The surface this nanobody covers on its target, a DUF2442 domain-containing protein from Bradyrhizobium, is made of two helical stretches, a short strand and neighbouring loops. The sequence shown may be just one domain of that protein.

Target sequence: MEVHRANKGEAGFPLIASVEPVMFGVLRIVFDDGYEGVLDLRSVMGKGIWQNIRTREDFFEVELEQFGSHLSWPRGNGVTELPADGVRVACERQEMLLRSMRW

Starting nanobody (VHH): QVQLQESGGGLVQAGGSLRLSCVASGRTLSDGDNVWFRQAPGKERKFVAAIVFGVPIYAESVKGRFTISRDNAKNTVHLQMNSLKPEDTAVYYCHSVSYSDGEDYWGKGTQVTVSS

Here is the predicted structure of the unmutated complex.
């Protein structure tokens, strides 16, 4: 999938600097603006666009595409990709929910 | 309870357009992934397009021809299909997976037939 992000540098939108799968369905992600997040995808593994990502080994094959613009999974058969802006929003949403539960 | 209802399918000549809709009840579509799949007779169900964390993603075979969108006020996901080809003939299914509980739901499907 081509993601034409003509605005990727405009509003200071950060790119992914690194990704680390830490367990099946869970990623640790660092963005080039210094934000560090955890993305918990366990609830959707094996469903929807994740239909072909069914094992820890499948999930751990995640690749950071050139320049940090998106993540892709080889086992995803061209379907399982996450653009950096979507990953950032998801990380921030999950962080916000966790904070609200503590309070 | 959650229901997904597709509409907008039909018979169209090659080069034509159709707009599919999927209306959800009992679930807010923006709280999960929204996916269109299609299944031709005798073949596996295949991904067409999705909205994942609010971002559209397309299968290579439909990129540039199909557009997925979501109307949150009407709790509806649309698939605009332009430049239709006979190989787009299939039953199209709406699918939703909730981020909060992992429950997924399928619509019953709508038939799209593209004649040459």
């Amino acid at each position: 999938m081509e993601v034409h992000r003509a605005n990727k540098g405009e509003a200071g939108f950060p790119l992914i600097a690194s990704v680390e799968p830490v367990m099946f369905g869970v990623l640790r992600i660092v963005f080039d603006d210094g934000y560090e997040g955890v993305l918990d995808l366990r609830s959707v593994m094996g469903k929807g666009i994740w239909q072909n990502i069914r094992t820890r080994e499948d999930f751990f094959e995640v690749e950071l595409e050139q320049f940090g613009s998106h993540l892709s999974w080889p086992r995803g058969n061209g379907v399982t990709e996450l653009p950096a802006d979507g990953v950032r929003v998801a990380c921030e949403r999950q962080e916000m929910l966790l904070r609200s539960m503590r309070w | 309870q959650v229901q997904l209802q597709e509409s907008g399918g039909g018979l169209v000549q090659a080069g034509g357009s159709l707009r599919l809709s999927c209306v959800a009840s009992g679930r807010t579509l923006s709280d999960g992934d929204n996916v269109w799949f299609r299944q031709a007779p005798g073949k596996e169900r295949k991904f067409v397009a999705a909205i994942v964390f609010g971002v559209p993603i397309y299968a290579e075979s439909v990129k540039g021809r199909f557009t997925i969108s979501r109307d949150n006020a009407k709790n509806t996901v649309h698939l605009q299909m332009n430049s239709l080809k006979p190989e787009d003939t299939a039953v199209y299914y709406c699918h939703s997976v909730s981020y909060s509980d992992g429950e997924d739901y399928w619509g019953k499907g709508t038939q799209v037939t593209v004649s040459s």

All structures and binding effects here are computed estimates that only experiments could confirm. Numbering runs sequentially along each chain, without an antibody scheme. Every swap is in the binder, and each design is built on and compared with the reference, the best so far. The first reference is the starting nanobody, which has no reliably modelled position on the target.

Y58H in CDR2, with G102D and D104W in CDR3, seems to hurt predicted binding. The swaps shrink an aromatic ring, move a negative charge and add a bulky tryptophan. Neither version docks convincingly, so contacts cannot explain the drop, and the reference stays.

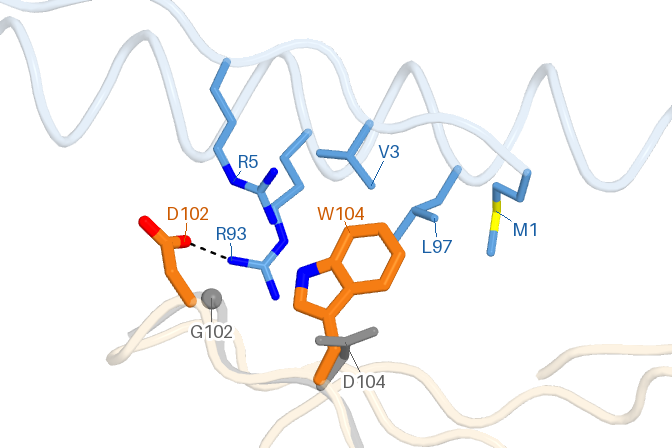
D104W and G102D near target Met1, Val3, Arg5, Arg93 and Leu97, with the old binder laid onto the new pose, old side chains gray, new ones orange and target residues blue. Each close-up shows one of several predicted models, with close polar atoms joined by dashes; the text goes by what most predictions agree on, which may be fewer bonds.

Predicted binding under H95F and G102T, both in CDR3, is impaired. One swap makes a polar ring hydrophobic and the other replaces a flexible glycine with a branched residue. Placement remains uncertain, leaving the cause unknown, and neither is kept.

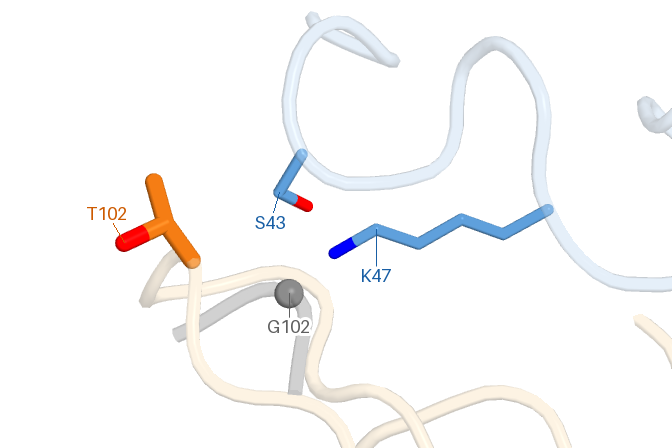
G102T with target Ser43 and Lys47.

Bearing D33E in CDR1 and F53Y in CDR2, the binder is predicted to bind more strongly. A credible pose now appears, in which Glu33 hydrogen-bonds to target Trp50 and Tyr53 rests against target Ala90. Glutamate's extra methylene may give it the reach that aspartate lacks. This design becomes the reference.

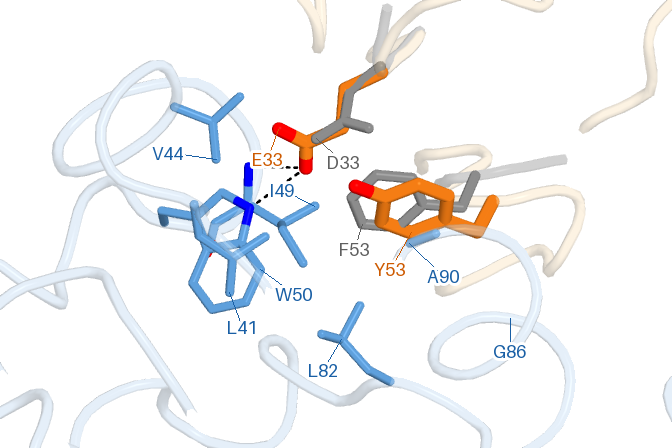
F53Y and D33E with target residues including Ile49, Trp50, Gly86 and Ala90.

Y53F seems not to matter for predicted binding. Phe53 keeps the tyrosine's contact with target Ala90 and adds the hydrophobic Leu39 and Leu41, for no net gain. The hydroxyl thus looks dispensable, which points to D33E as the source of the previous improvement. The reference retains Tyr53.

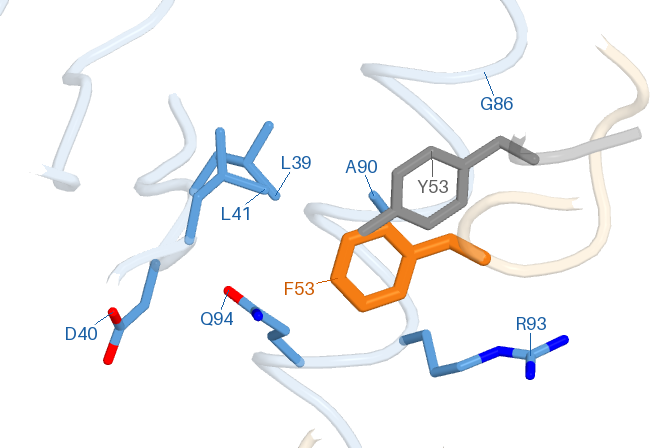
Y53F with target residues including Leu39, Leu41 and Ala90.

Modelled binding under V97W and S98E in CDR3 is severely impaired. In the reference, Val97 nestles against target Val44 and Lys47, while Ser98 grazes target Ser43 and Val44. The variant cannot be placed reliably. Tryptophan may be too large here, though the new charge could also be responsible, and both swaps are dropped.

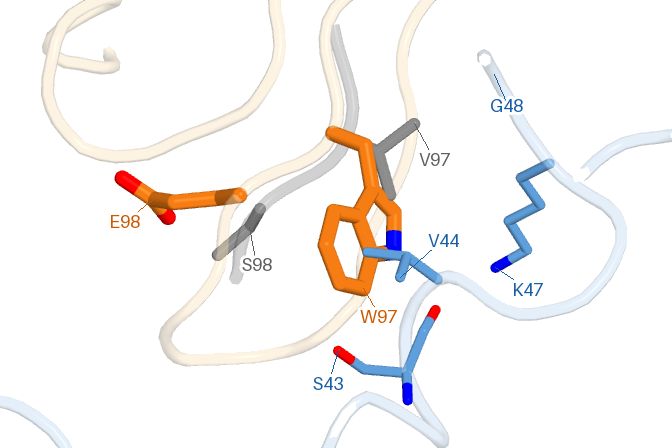
V97W and S98E laid onto the earlier pose, with target Ser43, Val44, Lys47 and Gly48.

With Y53I and G54F in CDR2, the binder is expected to bind less strongly. The ring lying on target Ala90 is removed, a bulky one replaces a glycine with no lasting contact, and the pose becomes uncertain. Either the lost flat surface or a stiffer loop could be the cause. The reference stands.

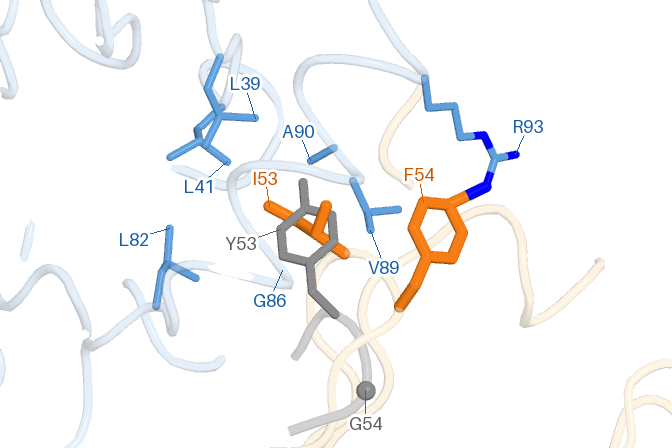
Y53I and G54F with target residues including Leu41, Gly86, Val89 and Ala90.

V55I and I57V in CDR2, with Y99I in CDR3, seem to hurt predicted binding badly. In the reference, Val55 sits on target Pro83, and Ile57 skims target Ile49, Val79 and Glu81. Tyr99 leans on target Val44 and forms a backbone hydrogen bond to target Ser43. All three replacements stay hydrophobic, yet no dependable pose survives, suggesting that shape matters somewhere among them. None is kept.

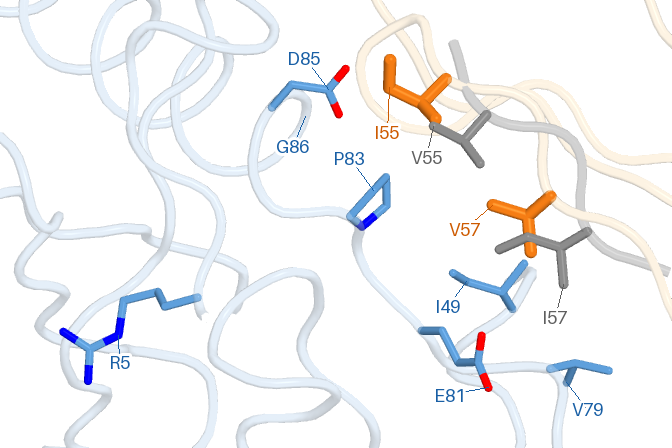
V55I and I57V with target residues including Ile49, Val79, Glu81 and Pro83.

Predicted binding under G32A in CDR1, I57L in CDR2 and S100D in CDR3 is improved. Leu57 settles against target Pro83, where isoleucine only skimmed nearby residues, perhaps because leucine branches farther from the backbone. Asp100 brushes target Ser43, whereas serine had no stable contact, and position 32 has none before or after. The credit cannot be divided, and all three enter the reference.

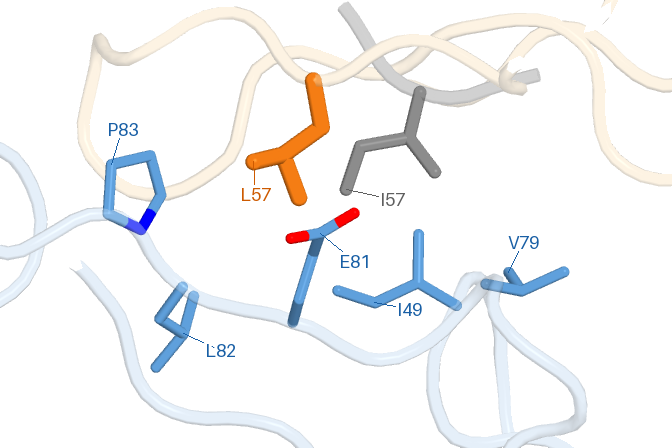
I57L with target Ile49, Val79, Glu81, Leu82 and Pro83.

Carrying V97I and D104S in CDR3, the binder is predicted to bind far less strongly. Val97 and Asp104 both lie against target Lys47 in the reference, with Val97 also on target Val44, and the variant has no trustworthy pose. Crowding at 97 or the loss of an acid beside the lysine could each explain this. The reference is unchanged.

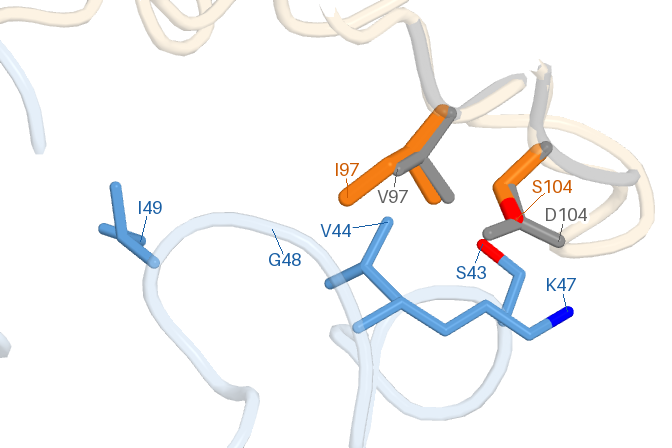
V97I and D104S laid onto the earlier pose, with target residues including Val44 and Lys47.

G54L in CDR2 with E103L in CDR3 seems to hurt predicted binding. Leu54 reaches target Val3 and Val89, where glycine made no steady contact, and Leu103 only grazes target Lys47, as glutamate did. The contacts do not explain the loss, although giving up glycine's flexibility or a negative charge might. Both swaps are discarded.

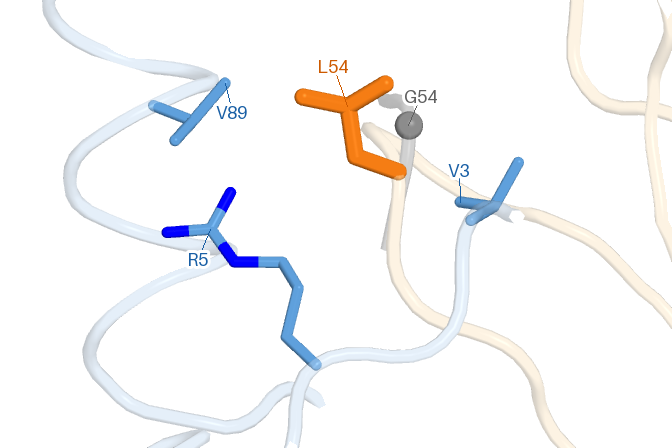
G54L with target Val3, Arg5 and Val89.

Computed binding under V35A in CDR1 and P56V in CDR2 is impaired. Alanine gives up valine's light touch on target Gly48 and Ile49, and position 56 has no stable contact either way. Binder Phe37 also loses target Gln51, and binder Val52 loses target Ile49. One or both of the original residues may support their neighbours, and both stay.

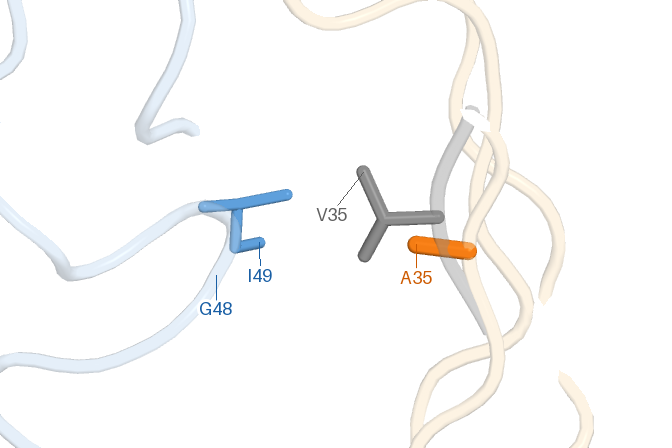
V35A with target Gly48 and Ile49.

Bearing V35W alone, the binder is expected to bind much less strongly. Valine just reaches target Gly48 and Ile49, whereas with tryptophan the complex is no longer modelled with confidence. There is probably too little room for an indole ring beside this target loop, and Val35 remains.

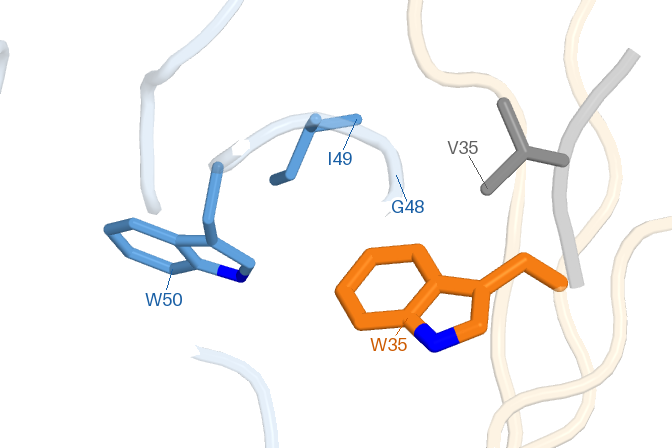
V35W with target Gly48, Ile49 and Trp50.

V55S in CDR2 seems to help predicted binding. Valine lies against target Pro83, Asp85 and Gly86 but has no polar side-chain group to offer them. Serine keeps the Pro83 contact and hydrogen-bonds to Asp85 and the backbone of Gly86, while binder Tyr53 gains contact with Gly86 too. A small hydroxyl group appears to suit this polar spot at the start of a helix. This design becomes the reference.

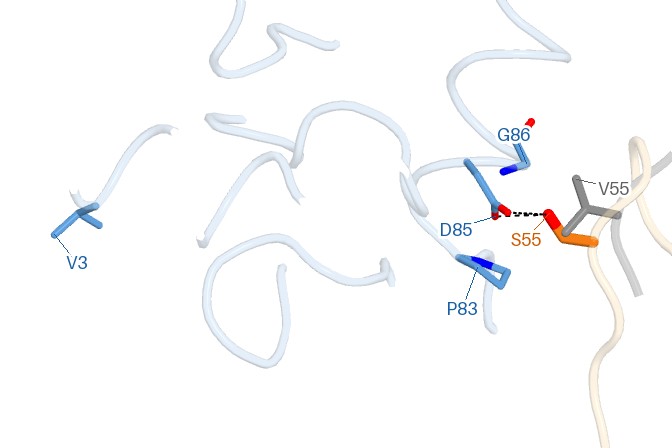
V55S with target Val3, Pro83, Asp85 and Gly86.

Predicted binding under A50V and S55T in CDR2, with Y99R in CDR3, is sharply impaired, and the pose becomes unreliable. Threonine retains a hydroxyl, but its methyl may disturb the hydrogen bonds to target Asp85 and Gly86. Valine adds bulk where Ala50 just meets target Ile49. Tyr99 lies against target Arg93 in this reference, so an arginine there could be repelled. The causes cannot be separated, and nothing is kept.

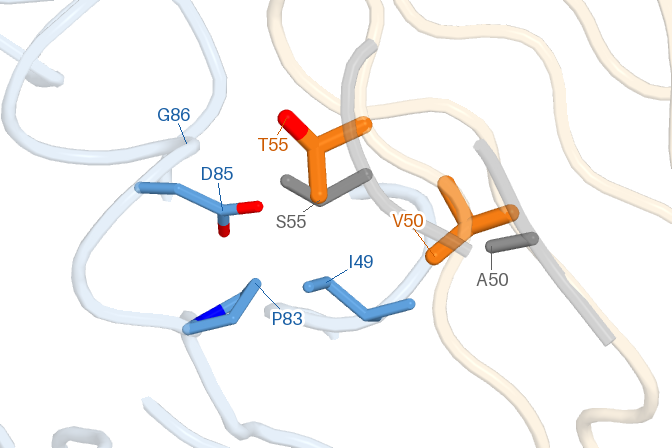
S55T and A50V with target Ile49, Pro83, Asp85 and Gly86.

With D100F in CDR3, the binder is predicted to bind less strongly. In the current reference, Asp100 forms a salt bridge with target Arg93. Phenylalanine only brushes target Ser43, Arg93 and Leu97, and binder Tyr99 loses its contact with Arg93. Loose hydrophobic contact appears a poor substitute for the charge pair, so Asp100 stays.

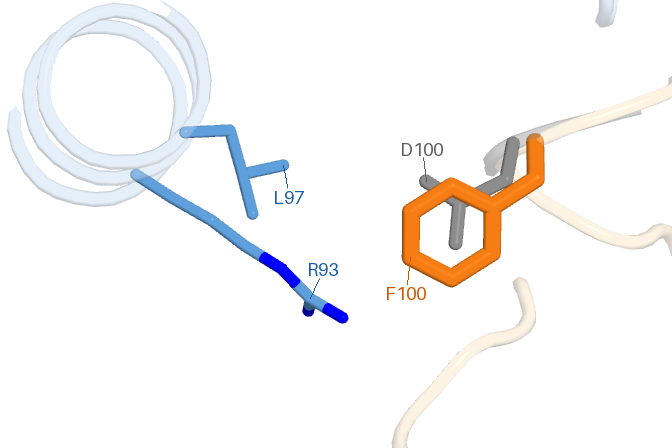
D100F with target Arg93 and Leu97.

G102E with E103S in CDR3 seems not to matter for predicted binding. Glu102 preserves glycine's backbone hydrogen bond to target Lys47 and adds a salt bridge to it, while position 103 still only grazes that lysine. Binder Ser98 gains a backbone hydrogen bond to target Ser43. Shifting the acid by one position may be an even trade despite these additions, and the reference stands.

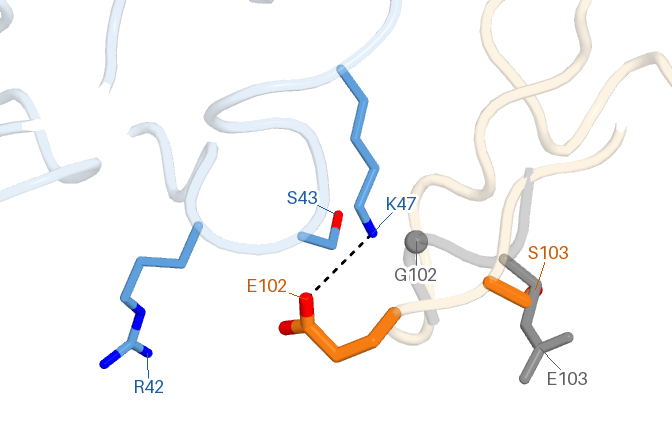
G102E and E103S with target Arg42, Ser43 and Lys47.

Modelled binding under S55N in CDR2 and Y99M in CDR3 is impaired. Asn55 stays on target Pro83 but lacks serine's hydrogen bonds. Met99 merely skims target Leu41, Ser43 and Val44, without tyrosine's backbone bond to Ser43 or its contact with Arg93. Binder Tyr53 picks up target Leu82 and Pro83, but binder Asp31 loses its salt bridge to target Arg93, and binder Phe47 and Val52 lose target Ile49 and Leu82 respectively. The interface seems to shift unfavourably, and neither swap is kept.

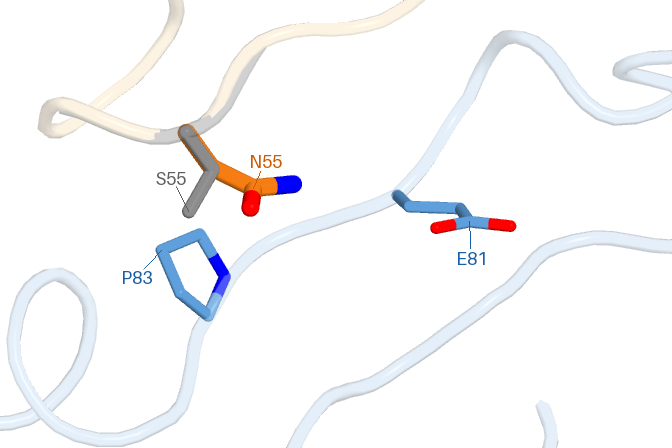
S55N with target Glu81 and Pro83, the old binder laid onto the new pose.

Bearing D31F in CDR1, with Y53V and S55H in CDR2, the binder is predicted to bind far less strongly. Phe31 lies on target Ala90 and Arg93 but cannot form aspartate's salt bridge. Val53 keeps target Gly86 while losing Ala90 and Arg93, and His55 keeps target Pro83 without the hydrogen bonds. Binder Val52, Leu57 and Tyr99 also shed contacts, though Tyr99 regains target Val44. These losses probably add up, and the reference stays.

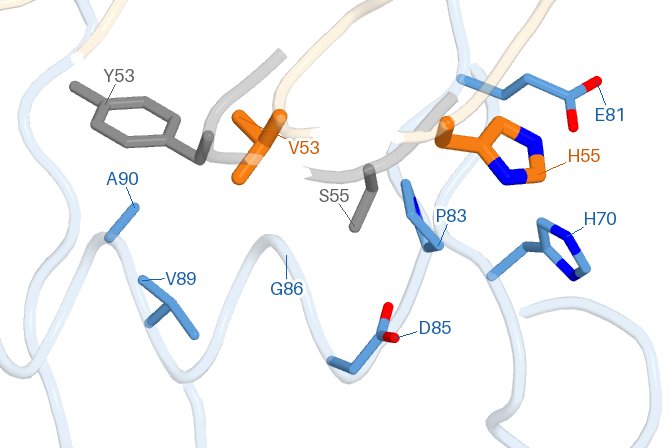
Y53V and S55H with target residues including Pro83, Asp85, Gly86 and Ala90.

The best design overall carries G32A, D33E, F53Y, V55S, I57L and S100D. It is predicted to bind far better than the starting nanobody, with moderate confidence in the modelled interface.

Best sequence: QVQLQESGGGLVQAGGSLRLSCVASGRTLSDAENVWFRQAPGKERKFVAAIVYGSPLYAESVKGRFTISRDNAKNTVHLQMNSLKPEDTAVYYCHSVSYDDGEDYWGKGTQVTVSS

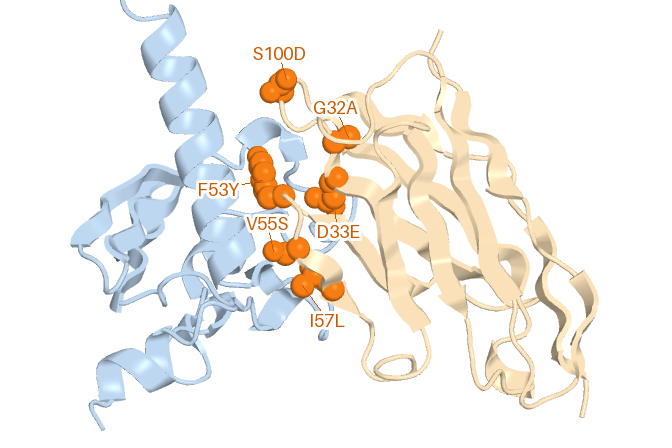
The whole complex, with the target pale blue, the binder pale orange and side chains that differ from the start as orange spheres.

Against this target, the predictions favor a hydrophobic core held by well-placed polar groups. The clearest preferences are for glutamate at binder position 33, reaching target Trp50 and the Ile49 backbone, serine at 55 for target Asp85 and Gly86, and an acid at 100 for target Arg93, which binder Asp31 also pairs with. Position 53 appears to suit an aromatic ring over target Ala90, whether tyrosine or phenylalanine. Binder Phe47, Val52 and Leu57 gather around target Ile49 and the Glu81 to Pro83 strand, and binder Phe37 covers target Gly48 and Gln51. In CDR3, Val97 and Asp104 meet target Lys47, while the backbones of Tyr99 and Gly102 bond to target Ser43 and Lys47 respectively.

The predictions argue against a large ring at 35 or a hydrophobic replacement for the acid at 100. More tentatively, since these swaps come only in combinations, they disfavor enlarging Gly54, Ser55 or Val97 and removing the ring at 53 or 99.